# Designing a minibinder for a hexapeptide repeat protein

The target is a transferase family hexapeptide repeat protein from Bogoriellaceae, possibly a single domain of it.

Target sequence: MRRKKNYIEFDDDNGVTRRYYRHPNGGGLVEASATVDPEAYVSPNAYIDPGARVHARAVIGAGAWIDRDAQIGPGARIGDRAHVGASAIVSPRAVIGKRATIGAQARIGERVEVIADDVVPEGFTIEVQDGDNPARSVRQRVGADASRAA

The binding site spans strands and loops. It combines nonpolar and aromatic side chains, including I8, F10, Y20, L29, Y47 and W65, with charged ones such as D13, R18, R22, D49 and R81. The binder is a helical, 72-residue miniprotein that faces the site mainly with its third helix.

Starting binder: MEIIREVVENASEELGWELVEELEGSSDKASFLAFRMYKAAWQAERAKSDAERQEYKDKLEKIGRELEKALQ

Predicted complex (target, then binder):
Amino acid sequence: MRRKKNYIEFDDDNGVTRRYYRHPNGGGLVEASATVDPEAYVSPNAYIDPGARVHARAVIGAGAWIDRDAQIGPGARIGDRAHVGASAIVSPRAVIGKRATIGAQARIGERVEVIADDVVPEGFTIEVQDGDNPARSVRQRVGADASRAA
Amino acid sequence: MEIIREVVENASEELGWELVEELEGSSDKASFLAFRMYKAAWQAERAKSDAERQEYKDKLEKIGRELEKALQ
Repeated sequence: MRRKKNYIEFDDDNGVTRRYYRHPNGGGLVEASATVDPEAYVSPNAYIDPGARVHARAVIGAGAWIDRDAQIGPGARIGDRAHVGASAIVSPRAVIGKRATIGAQARIGERVEVIADDVVPEGFTIEVQDGDNPARSVRQRVGADASRAA
Repeated sequence: MEIIREVVENASEELGWELVEELEGSSDKASFLAFRMYKAAWQAERAKSDAERQEYKDKLEKIGRELEKALQ
């Protein structure tokens, strides 16, 4: 009997068969179409969905869920159980607190710190003002999201 | 396993996470399915309509059966 156990197969909600592989640095599960730098750390119970990009020296905490097409910049730290929504952008060296939720298409600026349990709404941009106080952040909507507002 | 049924019945994010923790160290397939249940429960709690919530609850039932089978 012959077994190939270097990936896990899963049929997604659209009936597409997805393959998840263990990332060498940390052992977290990475879908085949995602791009995860070898120097990024992905915890064993972390989950990188299709099309996501995780750059060098990023650290993905246990239970974290990086949704499809999300981007995690170099050196960013994603806390345990945090959810980075679809197509969201977490800029270099940003810190996302435990259990925080980053909404779809939100943008987290360089070195921004999002506190634990916080929720950044869909489409919002959070930036550090002039970069001299990284614990401070400013929330604002990004782009022409008004066409989809209810 | 009783916690699997509780996650399905309640669609609770916290119960889903307890399931993930209970199955830490299990087979890769079981651990993966536990996480998928946690994710679906997370989504069900945040559903914006009854129809969307029911979709995630149906997903929880399906994954729950797969997980129970994987644990046999």

Every structure and binding effect here comes from computation, and none has been measured. Mutations are always in the binder, and each mutant is compared with the working design, the best one so far.

## Along the third helix

The binder's W42 lies against the target's W65, H83 and T101. How is binding affected by W to F at position 42? Negatively, the prediction says. F42 keeps the same neighbors, so the smaller ring probably just covers them less fully.

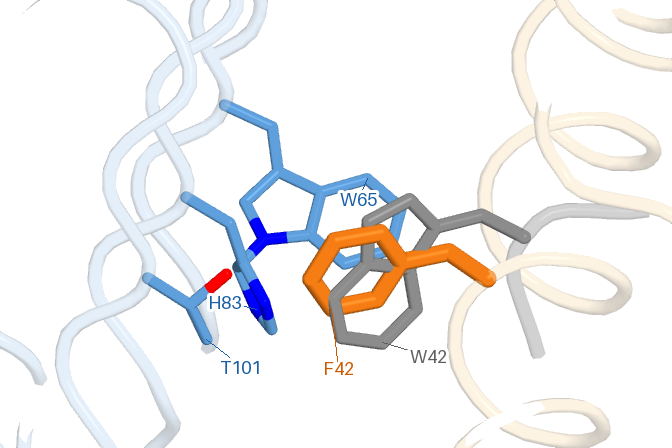
W to F at position 42 beside the target's W65, H83 and T101, with the old side chain in gray, the new one in orange and target residues in blue. Here and below, any dashes link polar atoms that lie close in one sampled model; a bond that most other predictions lack is treated as absent in the text.

The binder's V20 grazes the target's N45, D28 touches I8 and forms a salt bridge with R22, and F32 nestles among I8, F10, Y20, L29 and Y47. Is a mutant with V to I at position 20, D to E at 28 and F to Q at 32 a stronger or weaker binder? Much weaker, as modelled. E28 keeps its partners, but I20 makes no lasting contact, Q32 loses the target's Y20 and L29, and the binder's F35 leaves G63. A polar amide in a greasy pocket is the likeliest culprit, though it isn't tested alone.

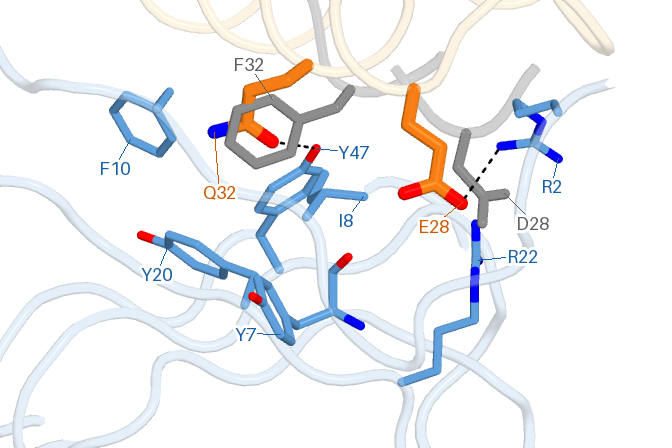
F to Q at position 32 and D to E at 28, with the target's I8, F10, Y20, R22 and Y47.

The binder's Q43 rests on the target's W65. Would Q to K at position 43 hurt binding? No, the predicted effect is negligible. K43 leans on the same ring, presumably because either chain offers a similar strip of carbon.

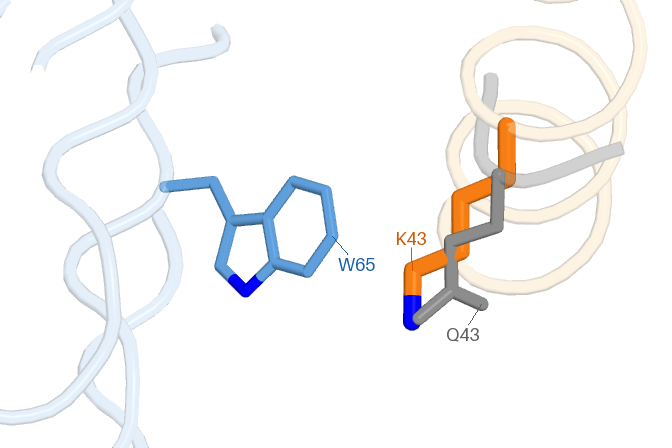
Q to K at position 43 with the target's W65.

The binder's D28 pairs with the target's R22, while K39 pairs with D49 and lies along W65. What happens with D to Y at position 28 and K to Y at 39? Predicted binding falls sharply. Y28 packs against I8 and R22, and Y39 meets Y47 and W65 and hydrogen bonds to the target's backbone. But both original salt bridges vanish and the binder's W42 loses W65, which may outweigh those gains and a new bridge from its R36 to D49.

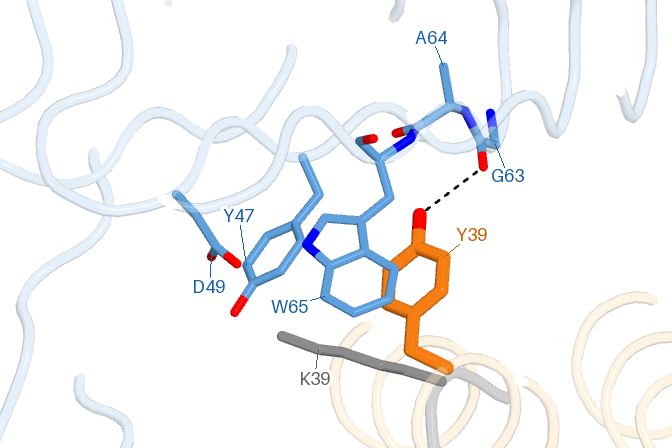
K to Y at position 39 with the target's Y47, D49, G63, A64 and W65.

The binder's F32 fills the pocket around the target's I8, F10 and Y20. Does F to R at position 32 make a stronger or weaker binder? A far weaker one, by prediction. The mutant has no reliable bound pose, plausibly because burying a charge among these side chains is too costly.

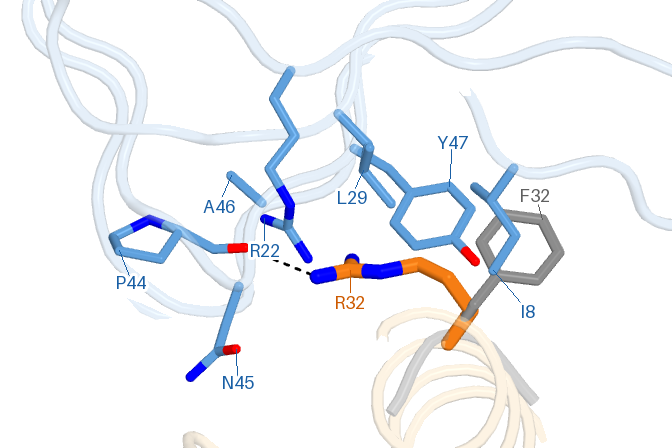
F to R at position 32 with the target's I8, R22, L29 and Y47.

The binder's D28 sits between the target's I8 and R22. Would D to T at position 28 hurt? No, it should make little difference. T28 still touches I8 and hydrogen bonds to R22, so a small polar group seems to serve here even without a charge.

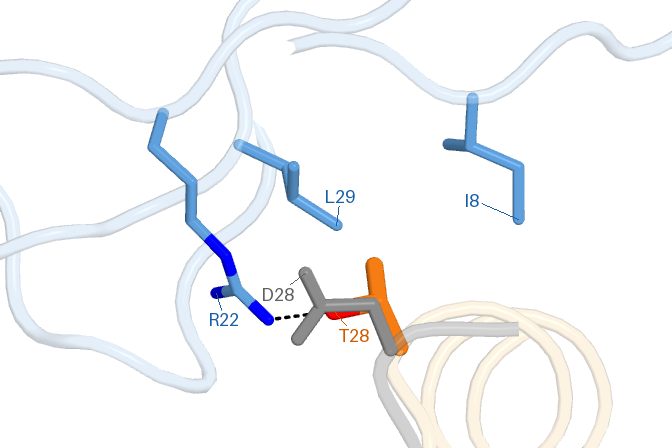
D to T at position 28 with the target's I8, R22 and L29.

The binder's Q43 contacts only the target's W65. How does Q to W at position 43 affect binding? Favorably, in the computed comparison. W43 reaches H83 as well as W65, and its broad ring likely covers more of this aromatic patch. The working design now carries W43.

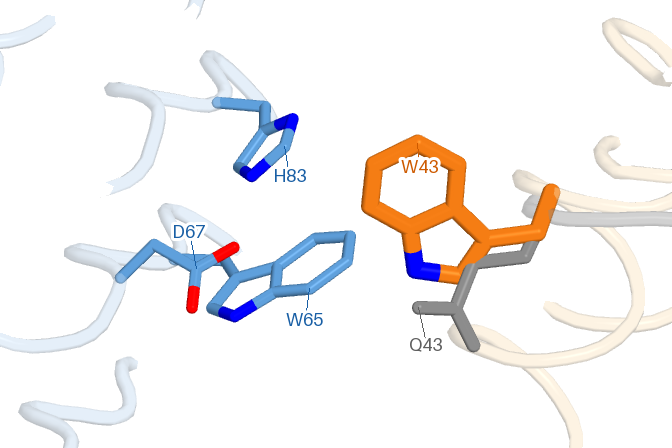
Q to W at position 43 with the target's W65, D67 and H83.

## The contact with R81

On the binder's second helix, E13 forms a salt bridge with the target's R81. Is the mutant with E to F at position 13 stronger or weaker? It is predicted to be much weaker. F13 only brushes R81, and although the binder's Y38 gains a hydrogen bond to the G63 backbone, that apparently cannot replace the charge pair.

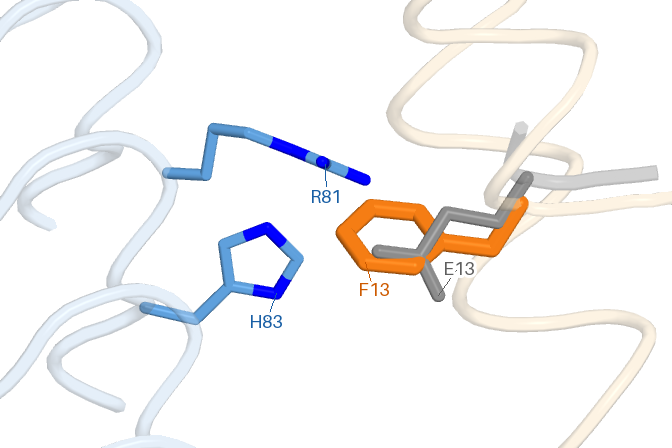
E to F at position 13 with the target's R81 and H83.

## Around I8, F10 and W65

In the working design, K29 has no stable partner and S31 skims the target's Y47. Would K to M at position 29 and S to Q at 31 hurt binding? No, they are expected to help. M29 settles against the target's I8, while Q31 hydrogen bonds to R22 and makes a backbone hydrogen bond with Y47. Either could be responsible, and both join the working design.

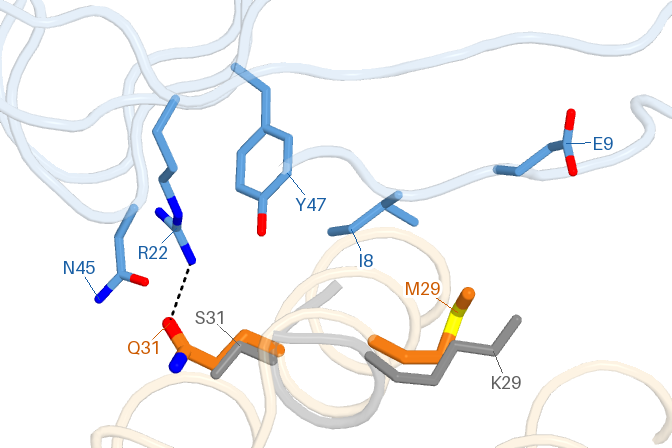
S to Q at position 31 and K to M at 29, with the target's I8, R22 and Y47.

The binder's D28 still touches the target's I8 and pairs with R22. What does D to H at position 28 do? It weakens predicted binding. H28 keeps I8 and hydrogen bonds to R22, but the binder's Q31 loses its bond to Y47. Since threonine manages without a charge, the ring's bulk or shape is the likelier problem.

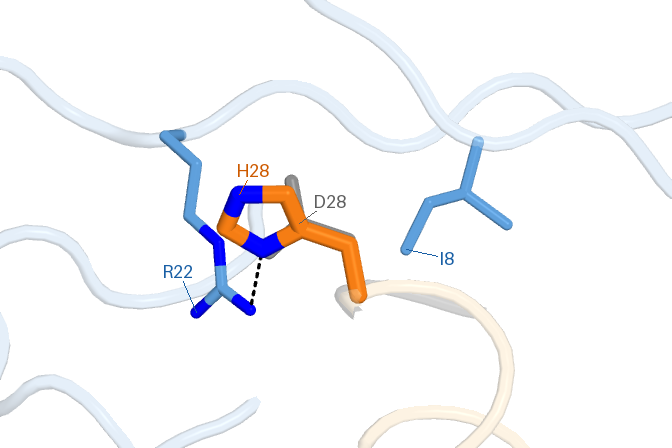
D to H at position 28 with the target's I8 and R22.

The binder's V20 is just within reach of the target's N45, R36 lies on F10, and K39 contacts D49 and W65. Do V to T at position 20, R to H at 36 and K to M at 39 give a stronger or weaker binder? A much weaker one, computationally. No convincing pose emerges, so contacts cannot explain it, though methionine is unable to form a salt bridge with D49.

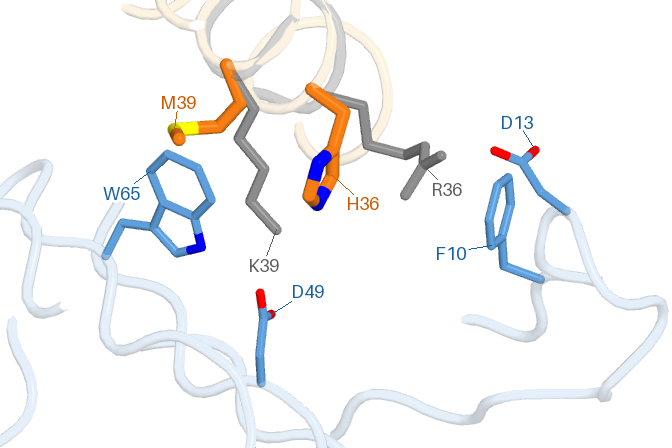
R to H at position 36 and K to M at 39, overlaid on the working design's pose, with the target's F10, D13, D49 and W65.

The binder's W43 spans the target's W65 and H83, while its G64 has no regular target contact. Would W to K at position 43 and G to A at 64 hurt? No, likely not to any real extent. K43 gives up H83 and A64 stays off the target, so the contacts don't explain the tie. Alanine might compensate by steadying the fourth helix.

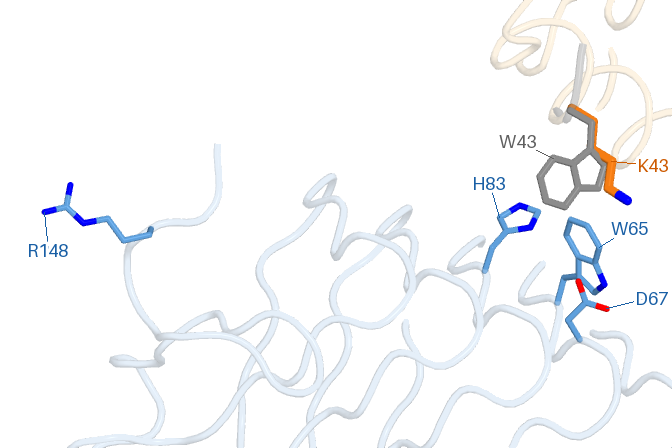
W to K at position 43 with the target's W65, D67 and H83.

The binder's E2 and E45 have no firm hold on the target, and F32 now touches I8, F10, Y20 and Y47. How is binding affected by E to K at position 2, F to I at 32 and E to D at 45? Hardly at all, by prediction. K2 and D45 stay clear. I32 trades the target's Y20 for L29 and adds a backbone hydrogen bond with Y47, and the binder's K59 packs against D13. The pocket apparently doesn't require an aromatic ring. This mutant is set aside.

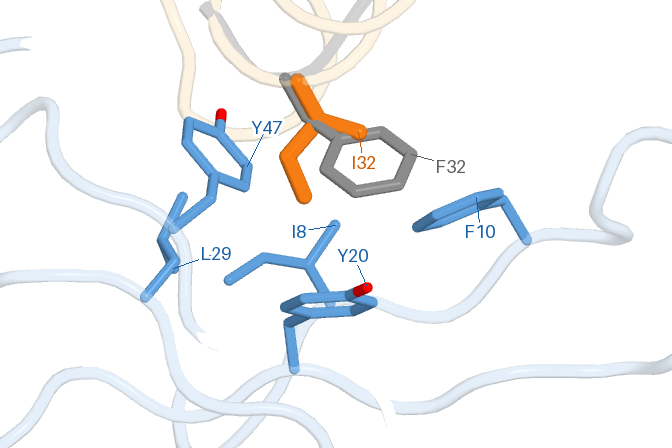
F to I at position 32 with the target's I8, F10, Y20, L29 and Y47.

The binder's F32 occupies that pocket, R36 rests on the target's F10, and I63 has no consistent contact. Is a mutant with F to I at position 32, R to E at 36 and I to L at 63 stronger or weaker? Stronger, the modelling says. I32 meets the target's I8, F10, Y20 and L29. E36 packs against F10 and Y47, hydrogen bonds to Y47 and forms a salt bridge with R18, while the binder's L63 and L33 both reach F10.

These gains seem to outweigh the loss of Q31's bond to Y47 and some like-charge proximity, with E36 near the target's D49 and K39 near its R18. No single mutation can claim the credit, and all three enter the working design.

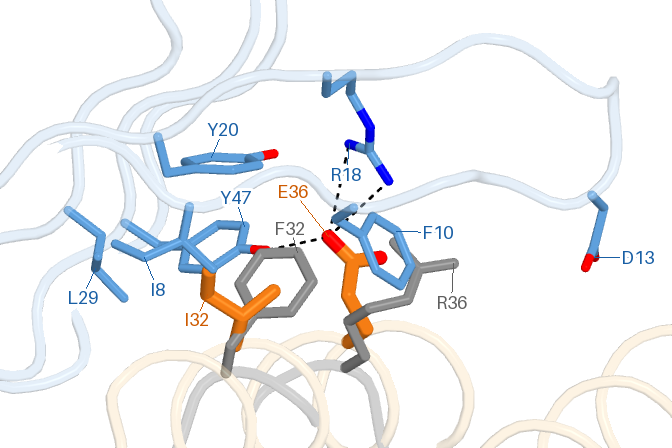
F to I at position 32 and R to E at 36, with the target's I8, F10, R18, Y20, L29 and Y47.

The binder's E36 now engages the target's F10, Y47 and R18. Would E to W at position 36 hurt? Yes, it is predicted to hurt badly. W36 keeps F10 and Y47 and reaches D12, but the R18 salt bridge is gone, and the binder's M29 and K39 lose I8 and Y47 respectively. The large ring may be nudging the helix out of place.

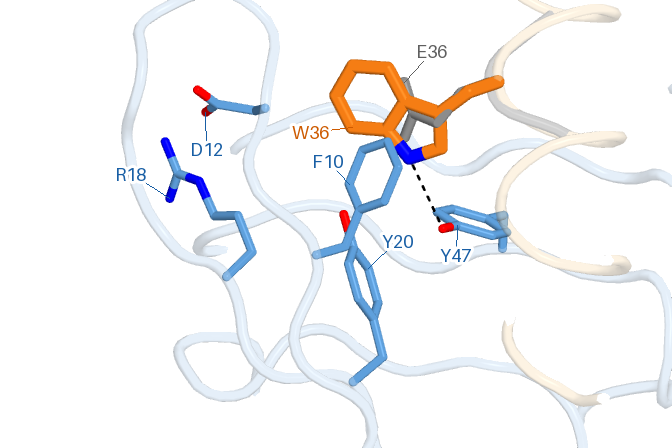
E to W at position 36 with the target's F10, D12, R18, Y20 and Y47.

Starting again from E36 and those same partners, how does E to Y at position 36 affect binding? For the worse, as computed. Y36 touches the target's F10, D12 and D13 and hydrogen bonds to Y20, but abandons R18 and Y47. The binder's M29 gains F10, while L63 loses it and F35 loses G63. Both rings seem poor substitutes for a well-placed acid.

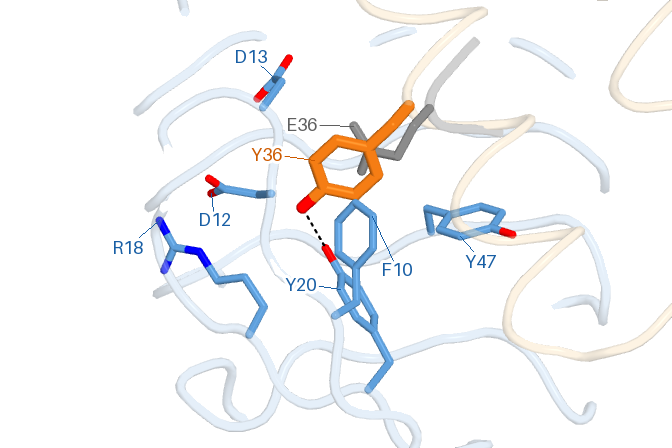
E to Y at position 36 with the target's F10, D12, D13, R18, Y20 and Y47.

## From D13 across to Y47

The binder's I32 sits in the nonpolar pocket, W43 covers the target's W65 and H83, and K62 pairs with D13. Do I to L at position 32, W to K at 43 and K to R at 62 strengthen or weaken binding? The prediction is that they weaken it. R62 keeps its salt bridge, but L32 misses the target's L29, K43 misses H83, and the binder's E36 parts from R18. Any of these losses could contribute.

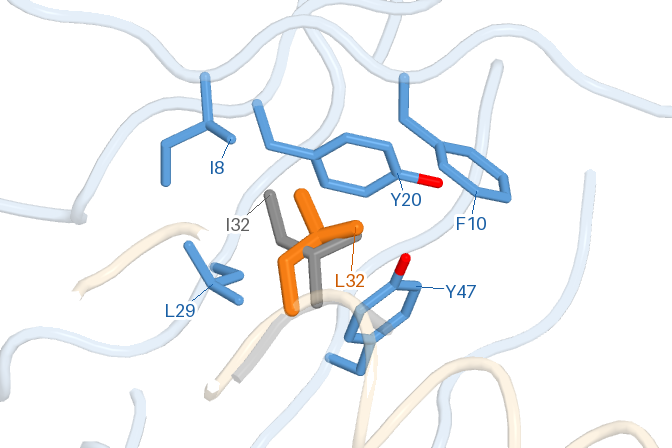
I to L at position 32 with the target's I8, F10, Y20, L29 and Y47.

On the binder's fourth helix, K59 packs against the target's D13 and forms a salt bridge with it. Would K to R at position 59 hurt? No, the expected effect is minimal. R59 does both jobs, suggesting that either long, positive side chain will do. K59 stays.

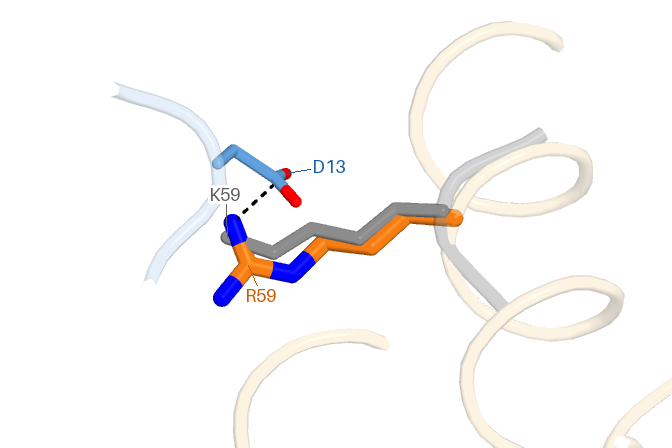
K to R at position 59 with the target's D13.

The binder's D28 contacts the target's I8 and R22, F35 lies across Y47, G63 and W65, and K39 touches Y47 and W65 while pairing with D49. How is binding affected by D to E at position 28, F to I at 35 and K to R at 39? It drops steeply in the prediction. E28 and R39 keep their salt bridges, but I35 retains only Y47. Although the binder's W17 gains N45 and A62, its M29 loses I8, I32 loses Y20 and E36 loses R18. Removing the flat ring at 35 may unseat the helix, but that mutation isn't isolated.

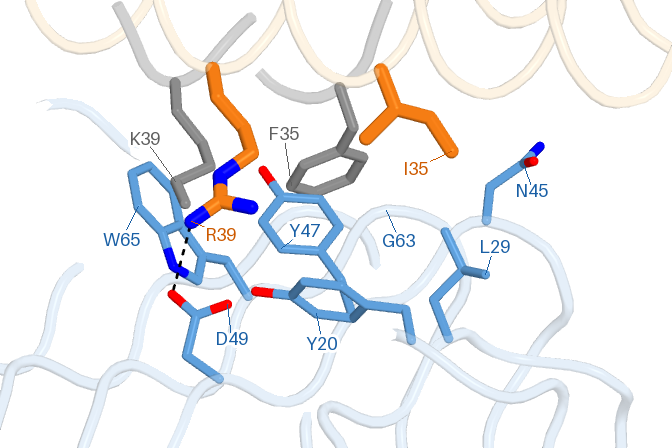
K to R at position 39 and F to I at 35, with the target's Y47, D49, G63 and W65.

## The whole interface

The best design overall carries Q to W at position 43, K to M at 29, S to Q at 31, F to I at 32, R to E at 36 and I to L at 63. It is predicted to bind far better than the starting binder, with a confidently modelled interface.

Final binder: MEIIREVVENASEELGWELVEELEGSSDMAQILAFEMYKAAWWAERAKSDAERQEYKDKLEKLGRELEKALQ

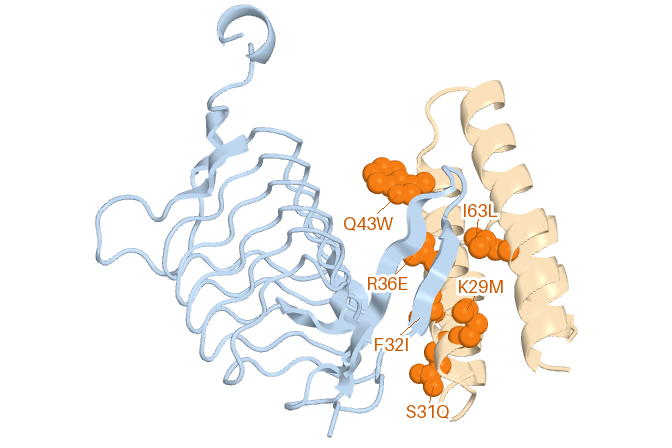
The final complex, with the target in pale blue, the binder in pale orange and side chains that differ from the start as orange spheres.

The predictions favor a nonpolar center, with I or F at binder position 32 in the pocket formed by the target's I8, F10, Y20 and L29, flanked by the binder's M29, L33 and L63. Toward the target's W65 they favor aromatic rings: W at 42, probably F at 35, and W at 43, the more forgiving position.

Around that center, they favor matched charges: E at binder position 13 for the target's R81, E at 36 for R18, and K or R at 59 for D13. K at 39, facing D49, looks worth keeping, though it is only ever changed alongside other residues. The target's R22 suits a small D or T at binder position 28, with Q at 31 nearby.

The changes to avoid, on these predictions, are a charged or polar side chain at 32, a smaller ring at 42, and rings in place of the acids at 13, 28 and 36.